# Side chains at the interface of a minibinder and a CheW-like domain

The starting design is a 92-residue minibinder that lays two helices against its target, a CheW-like domain-containing protein from Pseudomonadota. Nothing here has been assayed: the structures and all effects on binding are a model's predictions.

Target sequence: MSQLLLLAKVAGRRCAFRAEDVQSVIETTTITPVPLAPSHVAGLSALRSQALTVIDCRKAIGCKDAQDGVEPDLRAAVVSVDGHSYALLVDQVEDVTEASSEPQAIPGGFGKAWSRVAHGMVETGSGPVLLLKTNTIVEGPSQSRAKAA

Starting binder: SSLDVSLLKAAIHIYDMYVPKGEERRLLIEALFGYLYSFVEKMALTKKEADEMIKELSDFVNRPEVKEVLEKNPDIQKSANDVFALIRKKRN

On binder helix 1, Leu3 rests against target Ala46, Ser49 and Gln50, and Ser6 hydrogen-bonds to the backbone of target Ala51. Further along, His13 hydrogen-bonds to target His84 and Tyr86, while Ile14 and Met17 cover a largely nonpolar patch around target Val41. Helix 2 meets target Val34, Pro35, Leu36 and Leu44.

Each variant is made from the best design so far, called the parent, and compared with it. Residues belong to the binder unless marked as the target's.

## Helix 1 and its partner helix

Problem. Indicate whether Ala10Ile is predicted to raise, lower or preserve binding.

Solution. It lowers predicted binding sharply. Ala10, on helix 1, only grazes target Leu44, Ala51 and Thr53, and with isoleucine the binder cannot be placed reliably. The gap over these strand residues probably accommodates a methyl group but not a bulky, branched side chain.

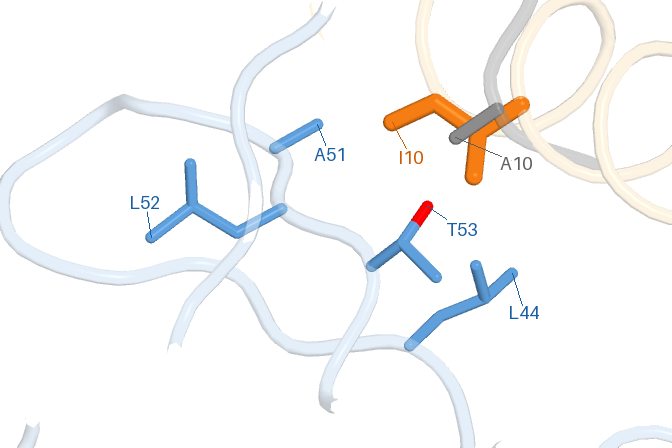
Ala10Ile, with the old side chain gray, the new one orange, and target Leu44, Ala51, Leu52 and Thr53 blue. Throughout, dashed lines are the polar contacts of just the one model drawn; only those that persist from model to model count as bonds in the text.

Problem. Suppose Ser38Thr is introduced on helix 2. What happens to binding?

Solution. Little change is predicted, and the parent stays. Neither residue holds a lasting contact with the target. Elsewhere, Ser6 gains packing against target Gln50 while Phe39 loses it against target Leu44.

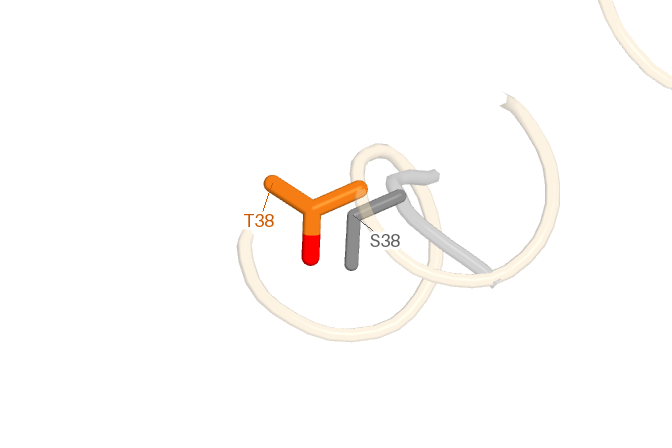
Ser38Thr, with no target residue near enough to draw.

Problem. Are Leu3Asn and Ser6Val together likely to strengthen binding?

Solution. No, they are predicted to weaken it greatly. Where the parent has leucine packing and a serine hydrogen bond, the variant has no dependable binding position. Asparagine is polar and valine lacks a hydroxyl, so either substitution could contribute.

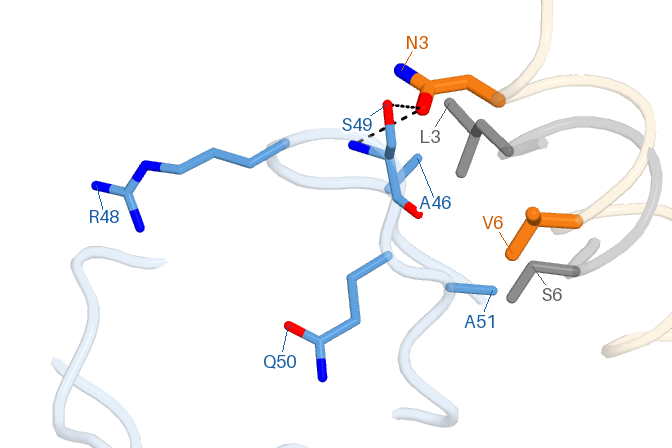
Leu3Asn and Ser6Val beside target Ala46, Ser49, Gln50 and Ala51.

Problem. True or false: the Leu3Thr variant is expected to bind less tightly than the parent.

Solution. True, predicted binding weakens. The binder's placement again becomes uncertain. Shorter and more polar, threonine probably cannot cover target Ala46, Ser49 and Gln50 as leucine does.

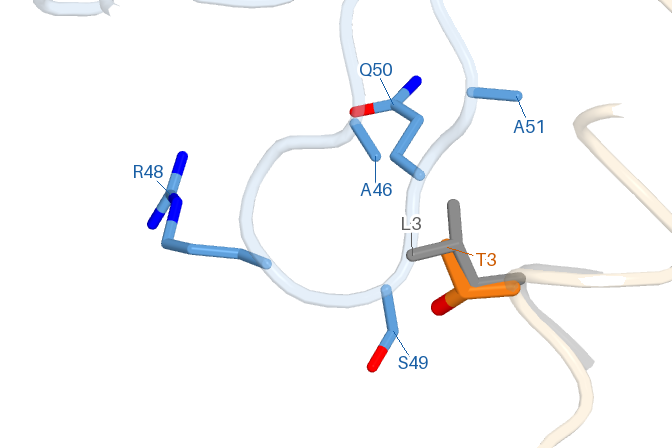
Leu3Thr beside target Ala46, Ser49 and Gln50.

## The aromatic contacts and their surroundings

Problem. Indicate whether Tyr35Phe raises, lowers or preserves modelled binding.

Solution. It raises modelled binding, and this variant becomes the parent. On helix 2, phenylalanine keeps tyrosine's contacts with target Val34, Pro35 and Leu44 and adds target Thr32. Without a hydroxyl to accommodate, the ring may settle more easily into this mostly nonpolar patch.

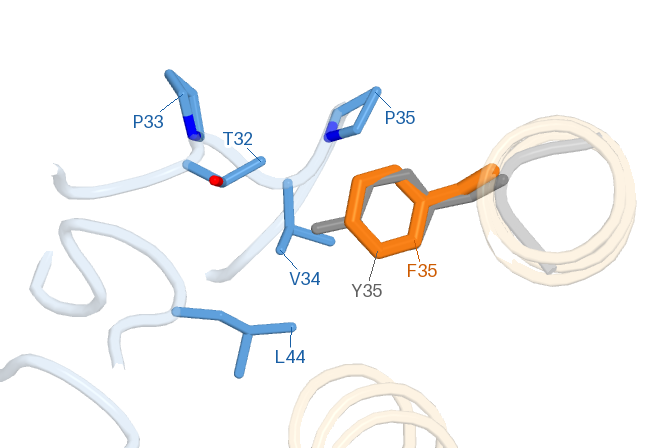
Tyr35Phe among target Thr32, Val34, Pro35 and Leu44.

Problem. Suppose helix 1 receives His13Met. How does binding respond?

Solution. It is predicted to weaken greatly. Methionine still lies against target His84 and Tyr86, and also reaches target Thr53, but histidine's hydrogen bonds disappear. Extra packing apparently cannot replace them.

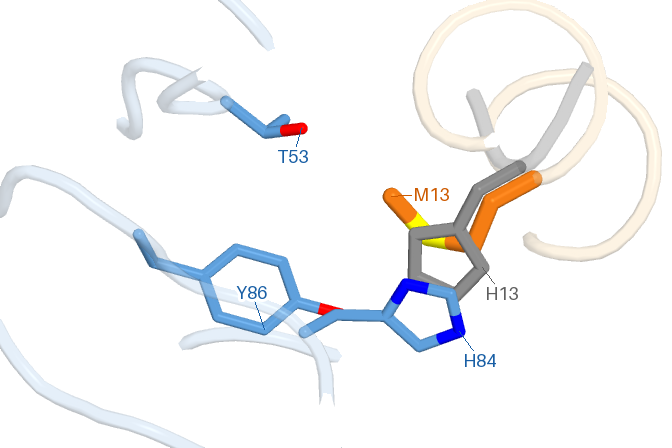
His13Met beside target Thr53, His84 and Tyr86.

Problem. Is His13Tyr likely to strengthen binding?

Solution. No, the model predicts a large loss. Tyrosine hydrogen-bonds to target Tyr86 but only leans on target His84, and a new salt bridge between Glu24 and target Arg145 does not compensate. Both substitutions at this position suggest that histidine's compact ring matters because it can bond to both partners.

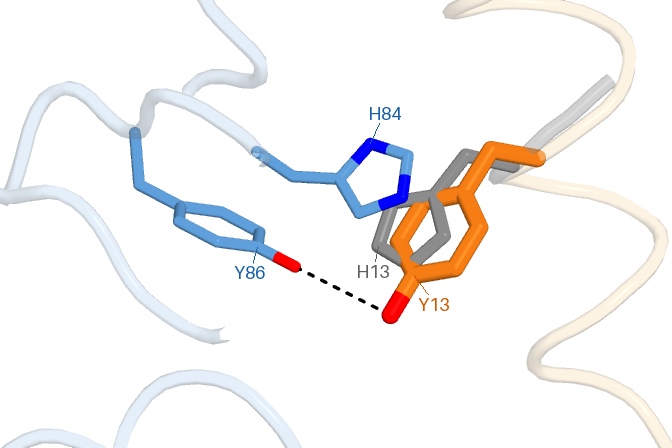
His13Tyr beside target His84 and Tyr86.

Problem. True or false: the Met43Asn variant is predicted to bind less tightly than the parent.

Solution. True, predicted binding falls. Neither side chain at this loop position engages the target steadily, and Ser6 even gains packing against target Ala51. The contacts do not explain the loss.

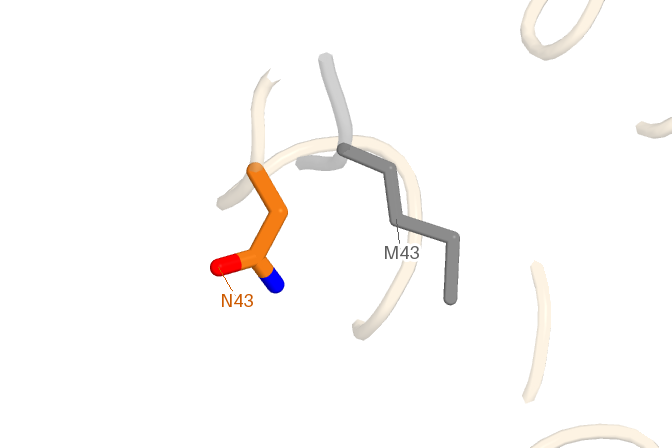
Met43Asn, with no target residue close enough to show.

Problem. Indicate whether Tyr18Gly raises, lowers or preserves computed binding.

Solution. It raises computed binding and is carried forward. Tyr18, at the end of helix 1, presses against Pro38 in a target loop, whereas glycine hardly reaches it. Ser6 also gains contact with target Gln50. Removing the ring may let the helix sit more comfortably, though the contacts do not establish this.

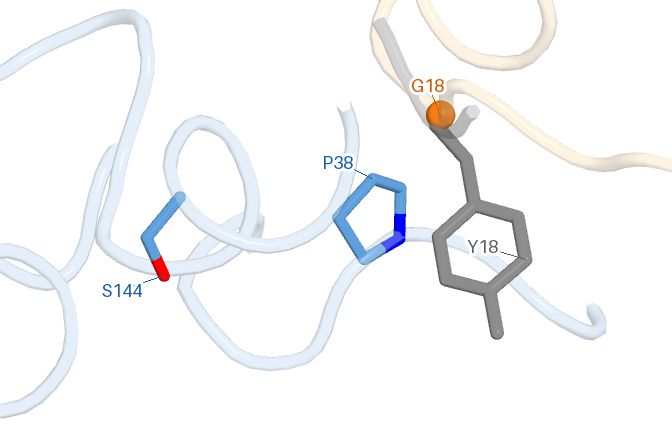
Tyr18Gly near target Pro38 and Ser144.

## Helix 1 and the adjoining loop

Problem. Suppose Leu7Met is introduced on helix 1. What happens to binding?

Solution. Hardly any change is expected, so Leu7 stays. Both side chains rest on target Leu44 and Ala51, although the variant loses the contact between Ser6 and target Gln50. Either nonpolar chain seems adequate here.

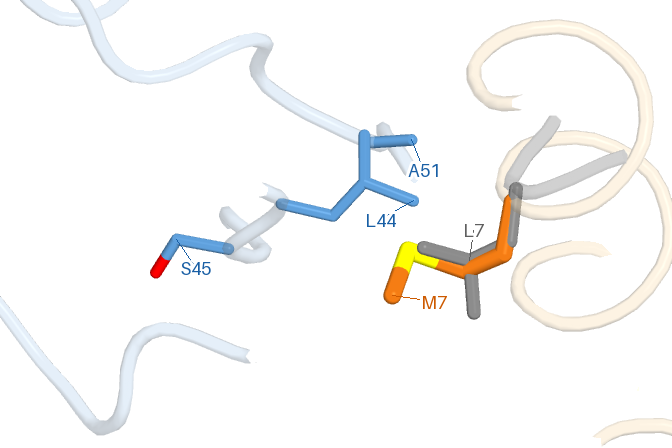
Leu7Met against target Leu44, Ser45 and Ala51.

Problem. Is Val19His likely to strengthen binding?

Solution. Yes, predicted binding improves, and His19 joins the parent. Valine in this loop has no lasting target contact, while histidine just brushes target Arg145. So light a touch explains little; a polar side chain may simply suit the loop better.

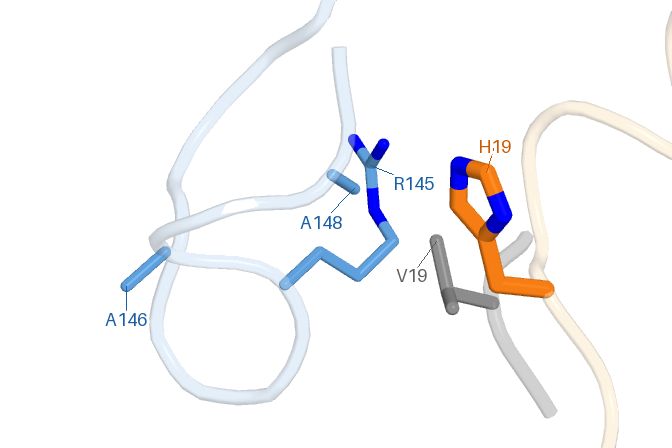
Val19His near target Arg145, Ala146 and Ala148.

Problem. True or false: Leu3Phe gives weaker modelled binding than the parent has.

Solution. True, the modelled binding is weaker. Phenylalanine keeps leucine's partners and adds target Ala51, and its backbone hydrogen-bonds to that of target Ser49. However, Ser6 loses its packing against target Ala51, and Leu7 loses target Leu44 and Ala51. The larger ring seems to gain contacts at its neighbours' expense.

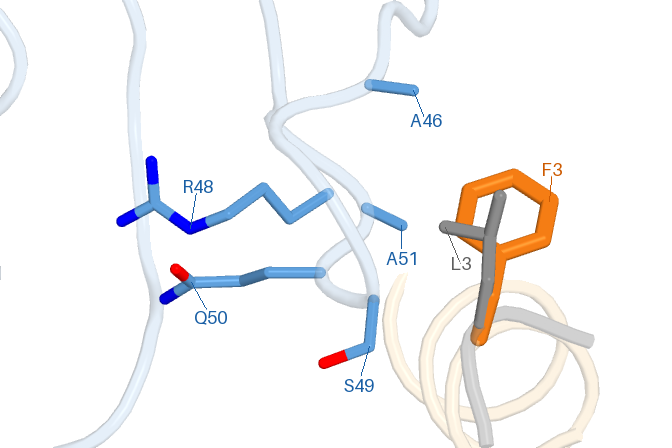
Leu3Phe beside target Ala46, Ser49, Gln50 and Ala51.

## The edges of the interface

Problem. Indicate whether Leu3Phe combined with Leu28Phe raises, lowers or preserves predicted binding.

Solution. The pair lowers predicted binding. Phe3 brings the same gains as before and the same losses at Ser6 and Leu7. On helix 2, Phe28 meets target Leu36 just as leucine does, with no sign of a rescue.

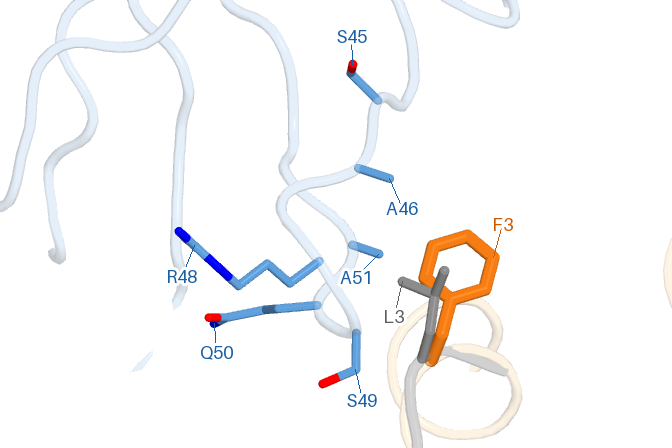
Leu3Phe in the paired variant, beside target Ala46, Ser49, Gln50 and Ala51.

Problem. Suppose helix 2 receives Leu27Lys. How does binding respond?

Solution. It is predicted to stay about level, and the parent is retained. Leucine only skims target Leu36, and lysine finds no steady partner, so this position probably contributes little.

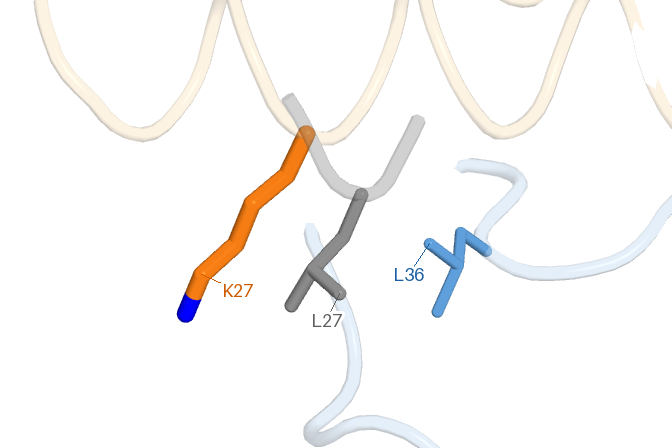
Leu27Lys near target Leu36.

Problem. Is His19Lys likely to strengthen binding?

Solution. No, the prediction is neutral, and His19 stays. Lysine gives up the faint contact with target Arg145 at no evident cost, suggesting that this contact is dispensable.

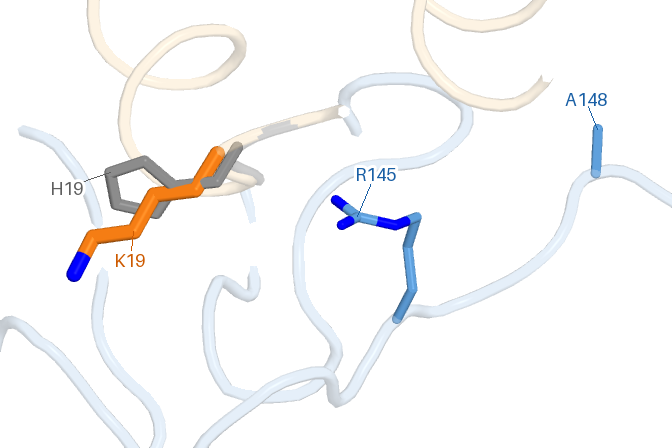
His19Lys near target Arg145 and Ala148.

Problem. True or false: the His19Gly variant is expected to bind less tightly than the parent.

Solution. True, computed binding drops. Glycine loses touch with target Arg145, but so does the tolerated lysine. A more plausible cause is that glycine, directly after Gly18, makes the loop too flexible.

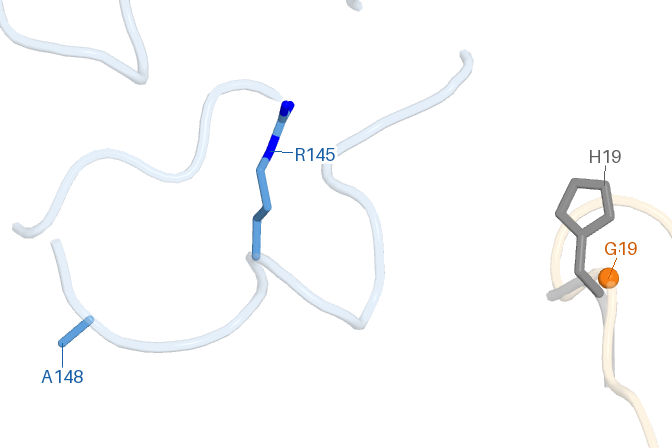
His19Gly near target Arg145 and Ala148.

Problem. Indicate whether Leu3Ala is predicted to raise, lower or preserve binding.

Solution. It lowers predicted binding. Alanine retains target Ser49 but no longer reaches target Ala46 or Gln50. Since smaller, larger and more polar replacements all fare worse, leucine appears to offer the size and nonpolar surface this site needs.

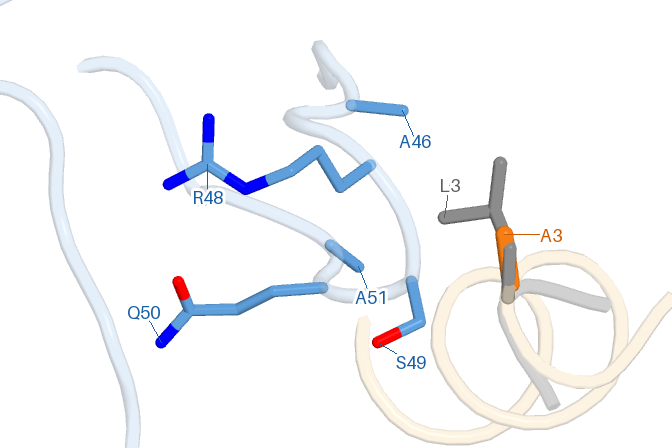
Leu3Ala beside target Ala46, Ser49 and Gln50.

Problem. Suppose Leu28Ala and Phe39Ala are introduced together on helix 2. What happens to binding?

Solution. It is predicted to improve, and both are kept. Ala28 only grazes target Leu36, against which leucine packs, and Ala39 gives up phenylalanine's contacts with target Thr32 and Leu44. Meanwhile, Leu3 gains target Ala51 and Leu7 loses it. Trimming helix 2 may let the binder reseat, but neither substitution can be credited alone.

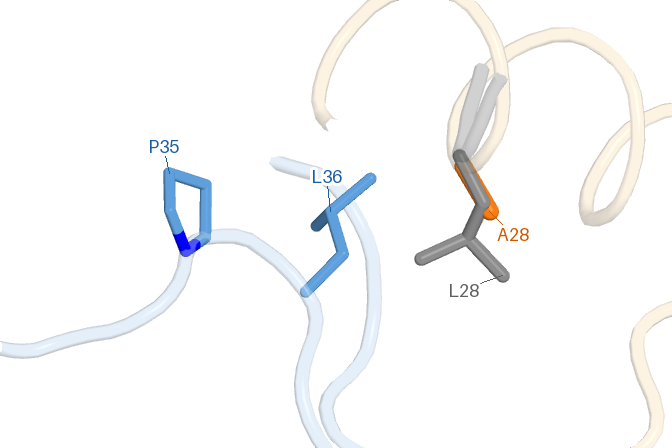
Leu28Ala near target Pro35 and Leu36.

## The whole interface

The best design carries Tyr18Gly, Val19His, Leu28Ala, Tyr35Phe and Phe39Ala, and is predicted to bind far better than the starting design. In its confidently modelled interface, the Gly18 backbone hydrogen-bonds to target Arg145, and Ala31 rests on target Leu36.

Final binder: SSLDVSLLKAAIHIYDMGHPKGEERRLAIEALFGFLYSAVEKMALTKKEADEMIKELSDFVNRPEVKEVLEKNPDIQKSANDVFALIRKKRN

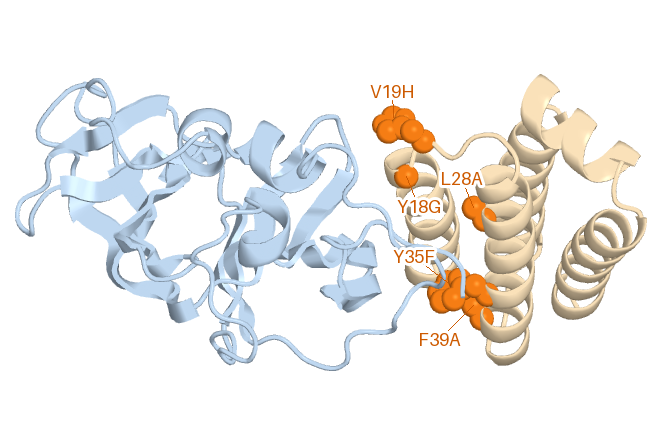
The final complex, with the target pale blue, the binder pale orange, and side chains that differ from the start as orange spheres.

The predictions favor leucine at position 3, against target Ala46 and Ser49 to Ala51, and histidine at 13, bonding to both target His84 and Tyr86. They also favor a small residue at 10 and a nonpolar ring at 35. The Ser6 hydrogen bond and the nonpolar packing of Ile14 and Met17 complete the main interface, although no variant isolates their contributions.

Around these positions, the predictions favor glycine at 18, histidine or lysine at 19, and alanines at 28 and 39 as a pair. They argue against crowding position 10, resizing Leu3, sacrificing a His13 hydrogen bond, or placing glycine at 19 or asparagine at 43.